The starting antibody Fv covered a surface of archaeal translation initiation factor 1A made up of strand residues, a short acidic loop and the C-terminal tail. Nothing here was measured, and all structures and outcomes came from computational prediction.

Target sequence: MVMPGDGQLFGKVIKLVGGDNIIVKCTDGKVRTCRIRGKIKRRMWIRDNDLVLIAPWDFQSDKADIIWRYIAAHAEKIKQDGHLTGLEV

Starting design: VH: EVQLQQSGAELVKPGASVKLSCTASGFSLEYDTVHWVKQRPEQGLEWIGRISTYFGSTKYDPKFQGKATITADTSSNSAYLQLSSLTSEDTAVYYCSRMVVMSDDDYWGQGTLVTVSA VL: DIQMTQSPSSLSASLGGKVTITCKASQDIYKYLAWYQHKPGKGPRLLIHYASTLQPGIPSRFSGSGSGRDYSFSISNLEPEDIATYYCLQGRLDLTFGGGTKLEIK

Co-folded model of the target and the binder:
């Protein structure tokens, strides 16, 4: 199960918007405009309420890449372990 | 600049209801969570509940189930706390807040005093 | 449901001294804990987030530590402006405030 590295955060998808942009609420309380990282874009279907792993952009912290999408079983375990506090509140 | 502006003080009778407002500026409630907190001098701070408009969910502390109703209106960028069947125990200052335990983003309204008096 | 037990409920200390306040959670909260200062007539003020990280502009004489269920908050070199009530807030499962600690300076 992929976990956040340095500078990476969990996020929950709010909605998909135009221009391949995805609005994500992140565990630090910020809402970011995200795009799926290029090479993984073809293998990843993102839907509302999916748990994702995001990497904020340097110097544009309101934007990020989505680098992973969690299946429901892994998302539930991450929640139960207490790592989604900023998303539940 | 980020601000949460709350409605003015209320003097109400037992048994009545009151609806408090909290209007955000500098950020949008469409993608954010608003919390409500009760403050009484002897009982300290109590979390009432929160509304998350982007996920369509509301949660309450069990002590406030049936007492409090939290709603939001994204077109006016406002959240609301309705308190029903008021008693003297509802006399308090009520705060709305954008709280995040994981980061430095933390904003509170100025508080609304509700006084329940016969 | 996570309960927070904050101790002590009140403190009296001398200027220049040090005080320590503790919060114990009913279960592991993974450092998802904040410390607040509350003065009459003002809204609560966030001092520390994520158990130990100081808010911008908060003096370094304020500190927080802890993990698991057990967390501590300290103020060193006490000043008159520190007269307030202090609260912990857990953020793992919903939000729960501790009972508060009223600090007086004699």
């Amino acid at each position: 199960m992929v976990m956040p590295g340095d500078g990476q955060l969990f996020g929950k998808v709010i909605k998909l918007v135009g221009g391949d942009n995805i609005i994500v609420k992140c565990t630090d309380g910020k809402v970011r405009t995200c795009r799926i990282r290029g090479k993984i874009k073809r293998r990843m279907w993102i839907r509302d309420n999916d748990l994702v792993l995001i990497a904020p952009w340097d110097f544009q912290s309101d934007k990020a890449d989505i680098i992973w999408r969690y299946i429901a079983a892994h998302a539930e375990k991450i929640k139960q372990d207490g790592h989604l506090t900023g998303l539940e509140v | 600049e980020v601000q949460l502006q709350q409605s003015g003080a209320e003097l109400v009778k037992p048994g009545a209801s009151v609806k408090l407002s909290c209007t955000a500026s500098g950020f949008s409630l469409e993608y954010d969570t608003v919390h409500w907190v009760k403050q009484r001098p002897e009982q300290g701070l109590e979390w009432i509940g929160r509304i998350s408009t982007y996920f369509g969910s509301t949660k309450y502390d069990p002590k406030f189930q049936g007492k409090a109703t939290i709603t939001a209106d994204t077109s006016s960028n406002s959240a609301y706390l309705q308190l029903s069947s008021l008693t003297s125990e509802d006399t308090a200052v009520y705060y709305c807040s954008r709280m995040v335990v994981m980061s430095d983003d933390d904003y509170w309204g100025q508080g609304t005093l509700v006084t329940v008096s016969a | 449901d996570i309960q927070m037990t904050q101790s002590p409920s009140s403190l009296s200390a001398s200027l220049g001294g040090k005080v320590t306040i503790t919060c114990k959670a009913s279960q592991d909260i993974y450092k998802y804990l904040a410390w607040y200062q509350h003065k009459p007539g003002k809204g609560p003020r966030l001092l520390i987030h994520y158990a130990s990280t100081l808010q911008p502009g908060i003096p370094s004489r304020f500190s927080g530590s802890g993990s698991g269920r057990d967390y501590s908050f300290s103020i060193s070199n006490l000043e008159p402006e520190d007269i307030a009530t202090y609260y912990c807030l857990q953020g793992r499962l919903d939000l729960t405030f501790g009972g508060g600690t009223k600090l007086e300076i004699k």

The prefixes H: and L: mark the binder's heavy and light chains, and unprefixed residues belong to the target. Numbering is sequential along each chain, not by an antibody scheme. Initially the heavy chain lay over K12, I14, K25, D28 and the tail's end at E88 and V89, while the light chain met G82, H83 and T85. Each mutant was built on and compared with the best design so far, called the incumbent.

Mutant 1 carried L:Y32R, replacing a CDR-L1 tyrosine that rested against H83 and hydrogen-bonded to it. Predicted affinity decreased, and no reliable pose emerged. A flexible, charged arginine was probably a poor substitute for a ring offering the histidine both a flat face and a hydroxyl.

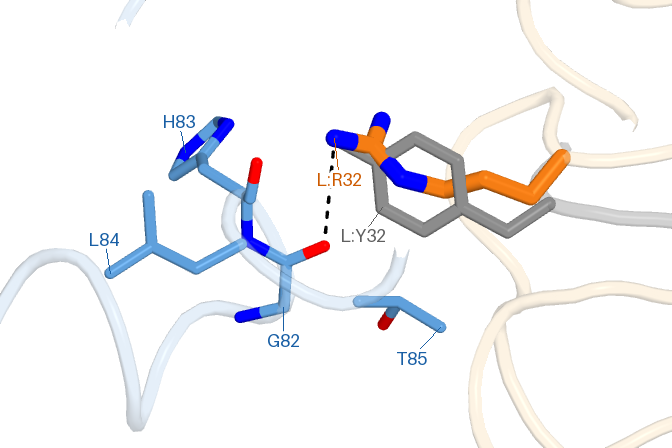
L:Y32R near G82, H83 and T85, with the old side chain in gray, the new one in orange and target residues in blue. The close-ups each come from a single predicted structure, whose polar contacts are dashed; the text counts only contacts that most of the models share.

Mutant 2 combined H:M102I, L:Y32G and L:D94E. The methionine grazed T27 and D28, the tyrosine held H83, and the aspartate had no lasting contact. The mutant underperformed in silico and could not be placed with confidence. Removing the ring beside H83 was a plausible cause, though not separable from the other mutations.

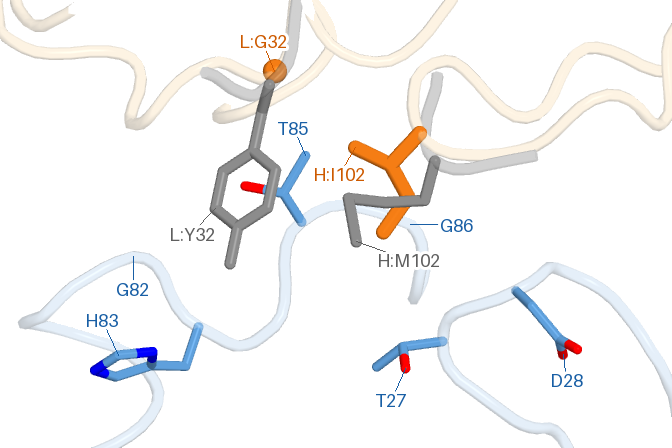
H:M102I and L:Y32G with T27, D28, H83 and T85.

Mutant 3 introduced L:R92K in CDR-L3, where the arginine lay against G82. By the model, it was less likely to bind, and its pose was uncertain. Positive charge alone evidently did not suffice, perhaps because lysine lacks the broad, hydrogen-bonding guanidinium group.

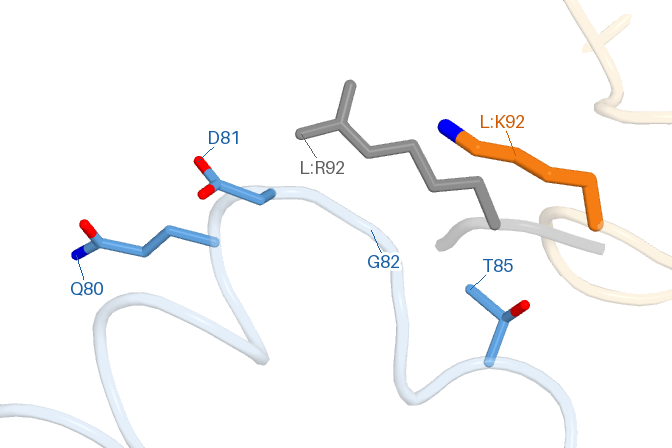
L:R92K beside D81, G82 and T85.

Mutant 4 paired H:T33N, at a threonine touching V89, with L:Y30A, at a tyrosine that only brushed D81. It ranked worse and gave no dependable pose. The more polar asparagine may have suited the valine poorly, but loss of the tyrosine could also have mattered.

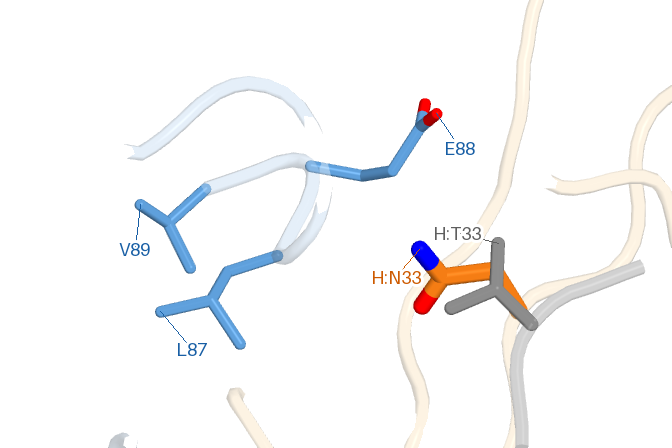
H:T33N next to L87, E88 and V89.

Mutant 5 carried L:L95Y, at a CDR-L3 leucine with no persistent target contact. Predicted affinity increased greatly, and this became the incumbent. The tyrosine nestled against T85 and E88 and hydrogen-bonded to E88, suggesting that its length and hydroxyl let it reach a stretch of tail the leucine could not hold. Elsewhere, salt bridges formed from H:R50 to E88 and from H:D104 to K30, and H:M102 settled against D28, while the backbone hydrogen bond from L:G91 to T85 was lost.

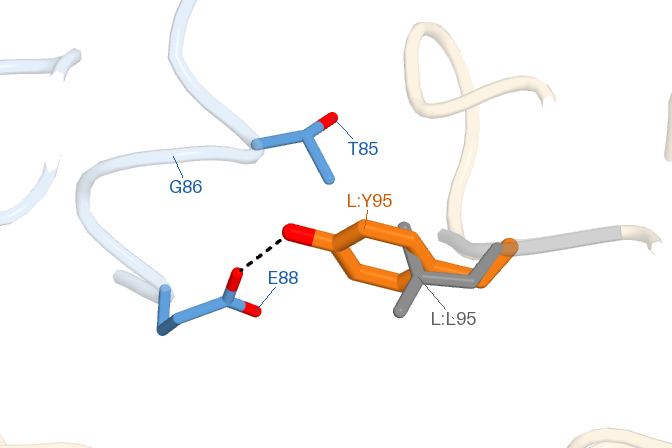
L:L95Y with T85, G86 and E88, the old binder laid onto the new pose.

Mutant 6 added L:Y32A and L:G91A, at the tyrosine partnering H83 and a glycine now scarcely touching T85. It came out far behind in the prediction, with no trustworthy pose. Alanine could not reproduce the tyrosine's contacts, and a methyl group at L:91 may also have crowded the loop.

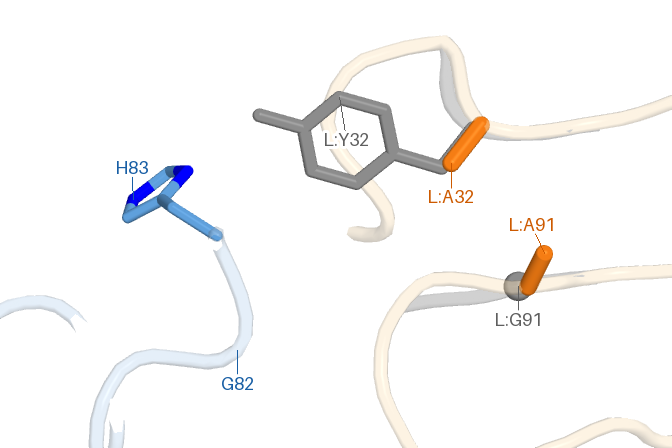
L:Y32A and L:G91A near G82 and H83, the mutant laid onto the earlier design's pose.

Mutant 7 combined H:D32T, H:V100H and L:R92L. The aspartate was now only marginally in contact with K25, and the valine sat against D28. The arginine touched G82, hydrogen-bonded to the D81 backbone and bonded to T85 through its own backbone. The mutant ranked far worse, and its placement was unresolved. Two charges had been removed and a bulkier ring introduced beside D28, so no single cause could be assigned.

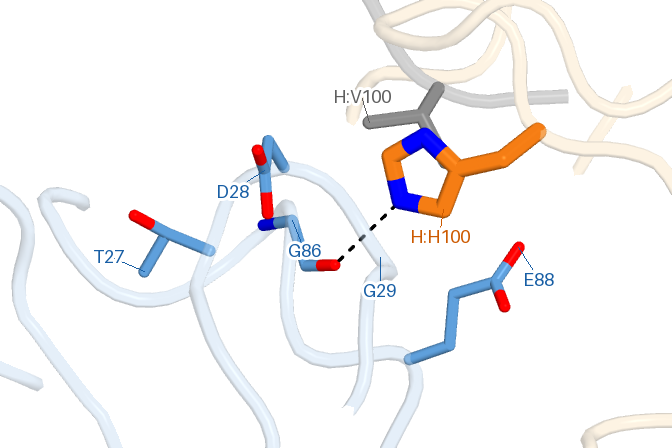
H:V100H near T27, D28 and G29.

Mutant 8 made the substitution H:S103N in CDR-H3, where the serine lay against D28 and hydrogen-bonded to its backbone. It underperformed in silico. The asparagine touched D28 and K30 but lacked the hydrogen bond, which suggested that a small, well-placed hydroxyl was worth more than added surface.

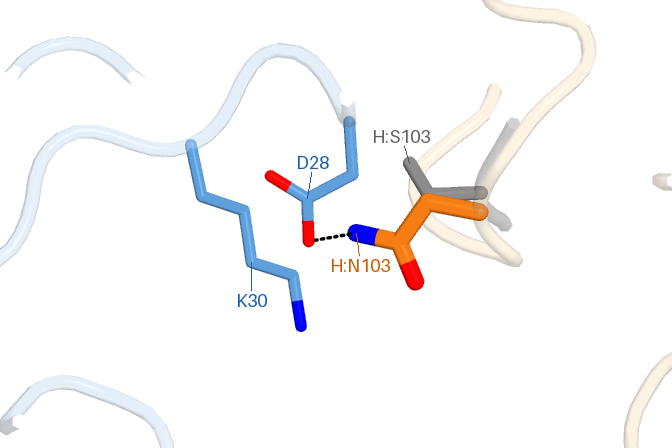
H:S103N with D28 and K30.

Mutant 9 brought together H:V100H, H:S103T and L:R92G, altering both the valine and the serine at D28 as well as the arginine spanning D81, G82 and T85. By the model it was far less likely to bind, and no pose was well supported. Threonine kept a hydroxyl, but its effect could not be distinguished from those of the larger histidine and the missing arginine side chain.

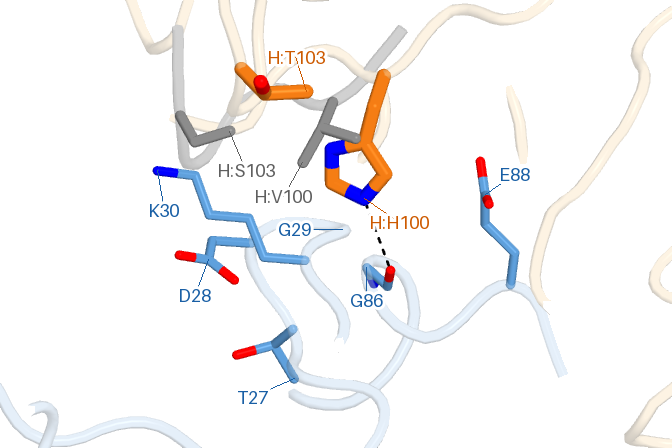
H:V100H and H:S103T around D28, G29 and K30.

Mutant 10 paired H:Y31L with H:R50A. The tyrosine contacted I14, hydrogen-bonded to K15 and bonded through its backbone to K25. The arginine lay along E88, forming a salt bridge and a hydrogen bond to its backbone. The mutant came out ahead in the prediction and became the incumbent, with L:L95Y retained. Leucine kept the I14 contact and the backbone bond to K25, and alanine met V89. H:S52 gained a hydrogen bond to the V89 backbone, and H:F55 exchanged V89 for I14 and L87, while H:T33 and H:S57 lost interactions with E88. Removing the long arginine may have let the tail reseat, offsetting the lost salt bridge, although neither mutation was tested alone.

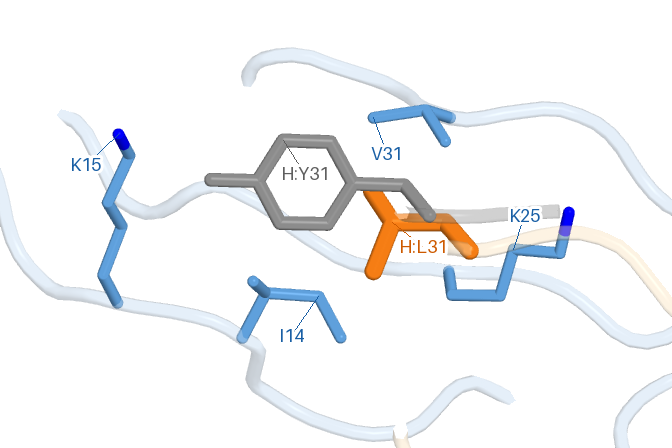
H:Y31L with I14, K15, K25 and V31.

Mutant 11 comprised H:M102K, L:T53S and L:L93F. The methionine rested on T27 and D28, the threonine made no stable contact, and the leucine touched G82. Predicted affinity was essentially unchanged, and the incumbent stayed. Lysine kept T27 and hydrogen-bonded to the backbones of H83 and T85, phenylalanine covered D81 and G82, and serine remained unengaged. H:S57 lost a hydrogen bond to the V89 backbone. The contacts did not clearly explain why these additions brought no net gain.

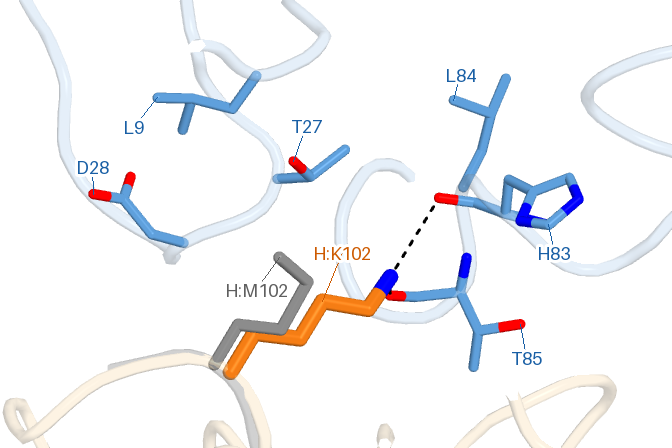
H:M102K among T27, D28, H83 and T85.

Mutant 12 carried L:R92L alone, at the arginine engaging D81, G82 and T85. It ranked worse. Leucine preserved the G82 contact, but the hydrogen bonds to D81 and T85 disappeared. Together with the lysine result, this pointed to a need for arginine's particular reach and hydrogen-bonding geometry.

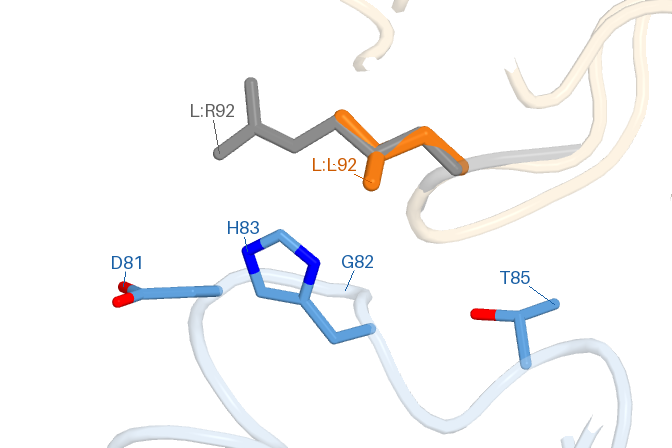
L:R92L beside D81, G82 and T85.

Mutant 13 combined H:D32Q, at an aspartate again salt-bridged to K25, with L:Y32L, at the tyrosine on H83. Predicted affinity decreased sharply, and the model settled on no clear pose. Glutamine lacked the charge and leucine lacked the ring and hydroxyl, so either loss could have been responsible.

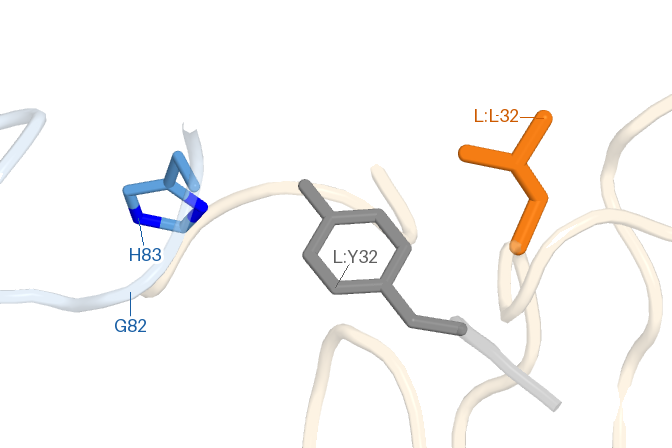
L:Y32L near G82 and H83.

Mutant 14 joined H:F55L to H:R98I. The CDR-H2 phenylalanine contacted K12, I14, K25, L87 and E88, whereas the arginine merely skimmed G29. The mutant underperformed by a wide margin in silico. Leucine retained only E88, isoleucine had no consistent contact, and H:Y54 lost its hydrogen bond to the I14 backbone, although H:D105 gained a salt bridge to K30. The ring had probably been bridging the strands and the tail, but a contribution from H:R98I could not be excluded.

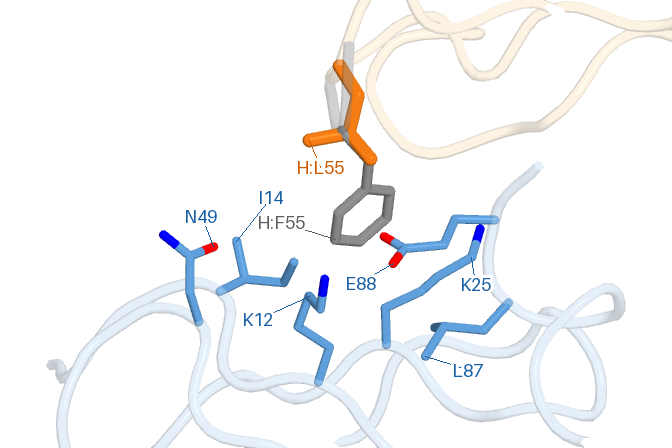
H:F55L with K12, I14, K25, L87 and E88.

Mutant 15 combined H:T33V, H:M102K and L:L93F. The threonine had only glancing contact with L87, E88 and V89, the methionine lay on T27 and D28, and the leucine touched G82. The mutant outperformed the incumbent in silico and replaced it. Valine fitted against E88 and V89, lysine hydrogen-bonded to T85 and to the H83 and T85 backbones, and phenylalanine covered D81 and G82. L:R92 gained a salt bridge to D81 and L:Y95 a hydrogen bond to the G86 backbone. Both lost backbone-mediated bonds with T85, and H:A50 left V89. Because mutant 11 shared the lysine and phenylalanine, the nonpolar valine beside V89 plausibly made the difference, although the absence of L:T53S also distinguished the two.

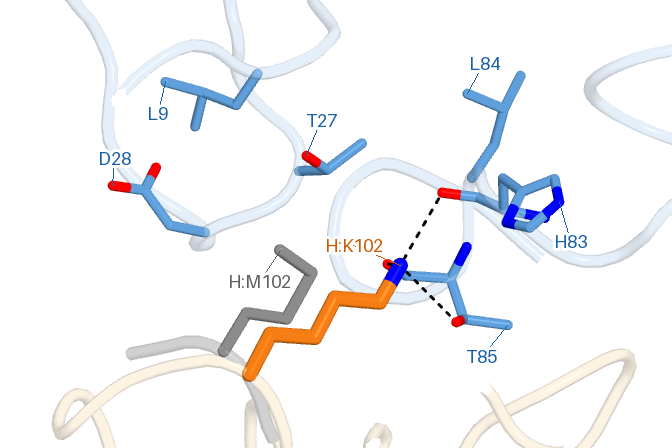
H:M102K with T27, D28, H83 and T85.

Mutant 15 was the best design overall, carrying H:Y31L, H:T33V, H:R50A, H:M102K, L:L93F and L:L95Y. It ranked far better than the start, and its interface was predicted with confidence.

Final design: VH: EVQLQQSGAELVKPGASVKLSCTASGFSLELDVVHWVKQRPEQGLEWIGAISTYFGSTKYDPKFQGKATITADTSSNSAYLQLSSLTSEDTAVYYCSRMVVKSDDDYWGQGTLVTVSA VL: DIQMTQSPSSLSASLGGKVTITCKASQDIYKYLAWYQHKPGKGPRLLIHYASTLQPGIPSRFSGSGSGRDYSFSISNLEPEDIATYYCLQGRFDYTFGGGTKLEIK

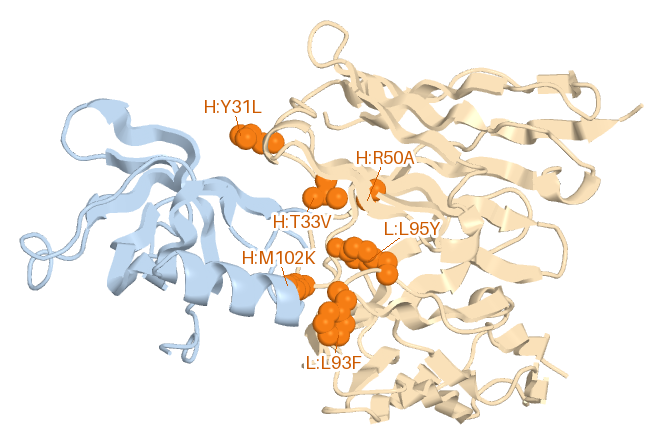
The whole final complex, with the target in pale blue, the binder in pale orange and side chains differing from the start as orange spheres.

The predictions favored a binder that held the tail from D81 to V89 while staying anchored on the strands and the D28 loop. The clearest support, from single mutations, was for tyrosine at L:95 along T85 and G86, tyrosine at L:32 against H83, arginine at L:92 near D81 and G82, and serine at H:103 on the D28 backbone. Combined mutations gave weaker support for an aromatic ring at H:55 across I14 and L87, aspartate at H:32 facing K25, and a compact valine at H:100. The best design also had nonpolar residues at H:31 and H:33 for I14 and V89, a small residue at H:50, lysine at H:102 donating hydrogen bonds to the tail, and phenylalanine at L:93 over D81 and G82. The predictions argued against replacing L:Y32 or L:R92, shrinking H:F55, or enlarging the side chains at H:100 and H:103, and even conservative exchanges such as L:R92K and H:S103N were disfavored.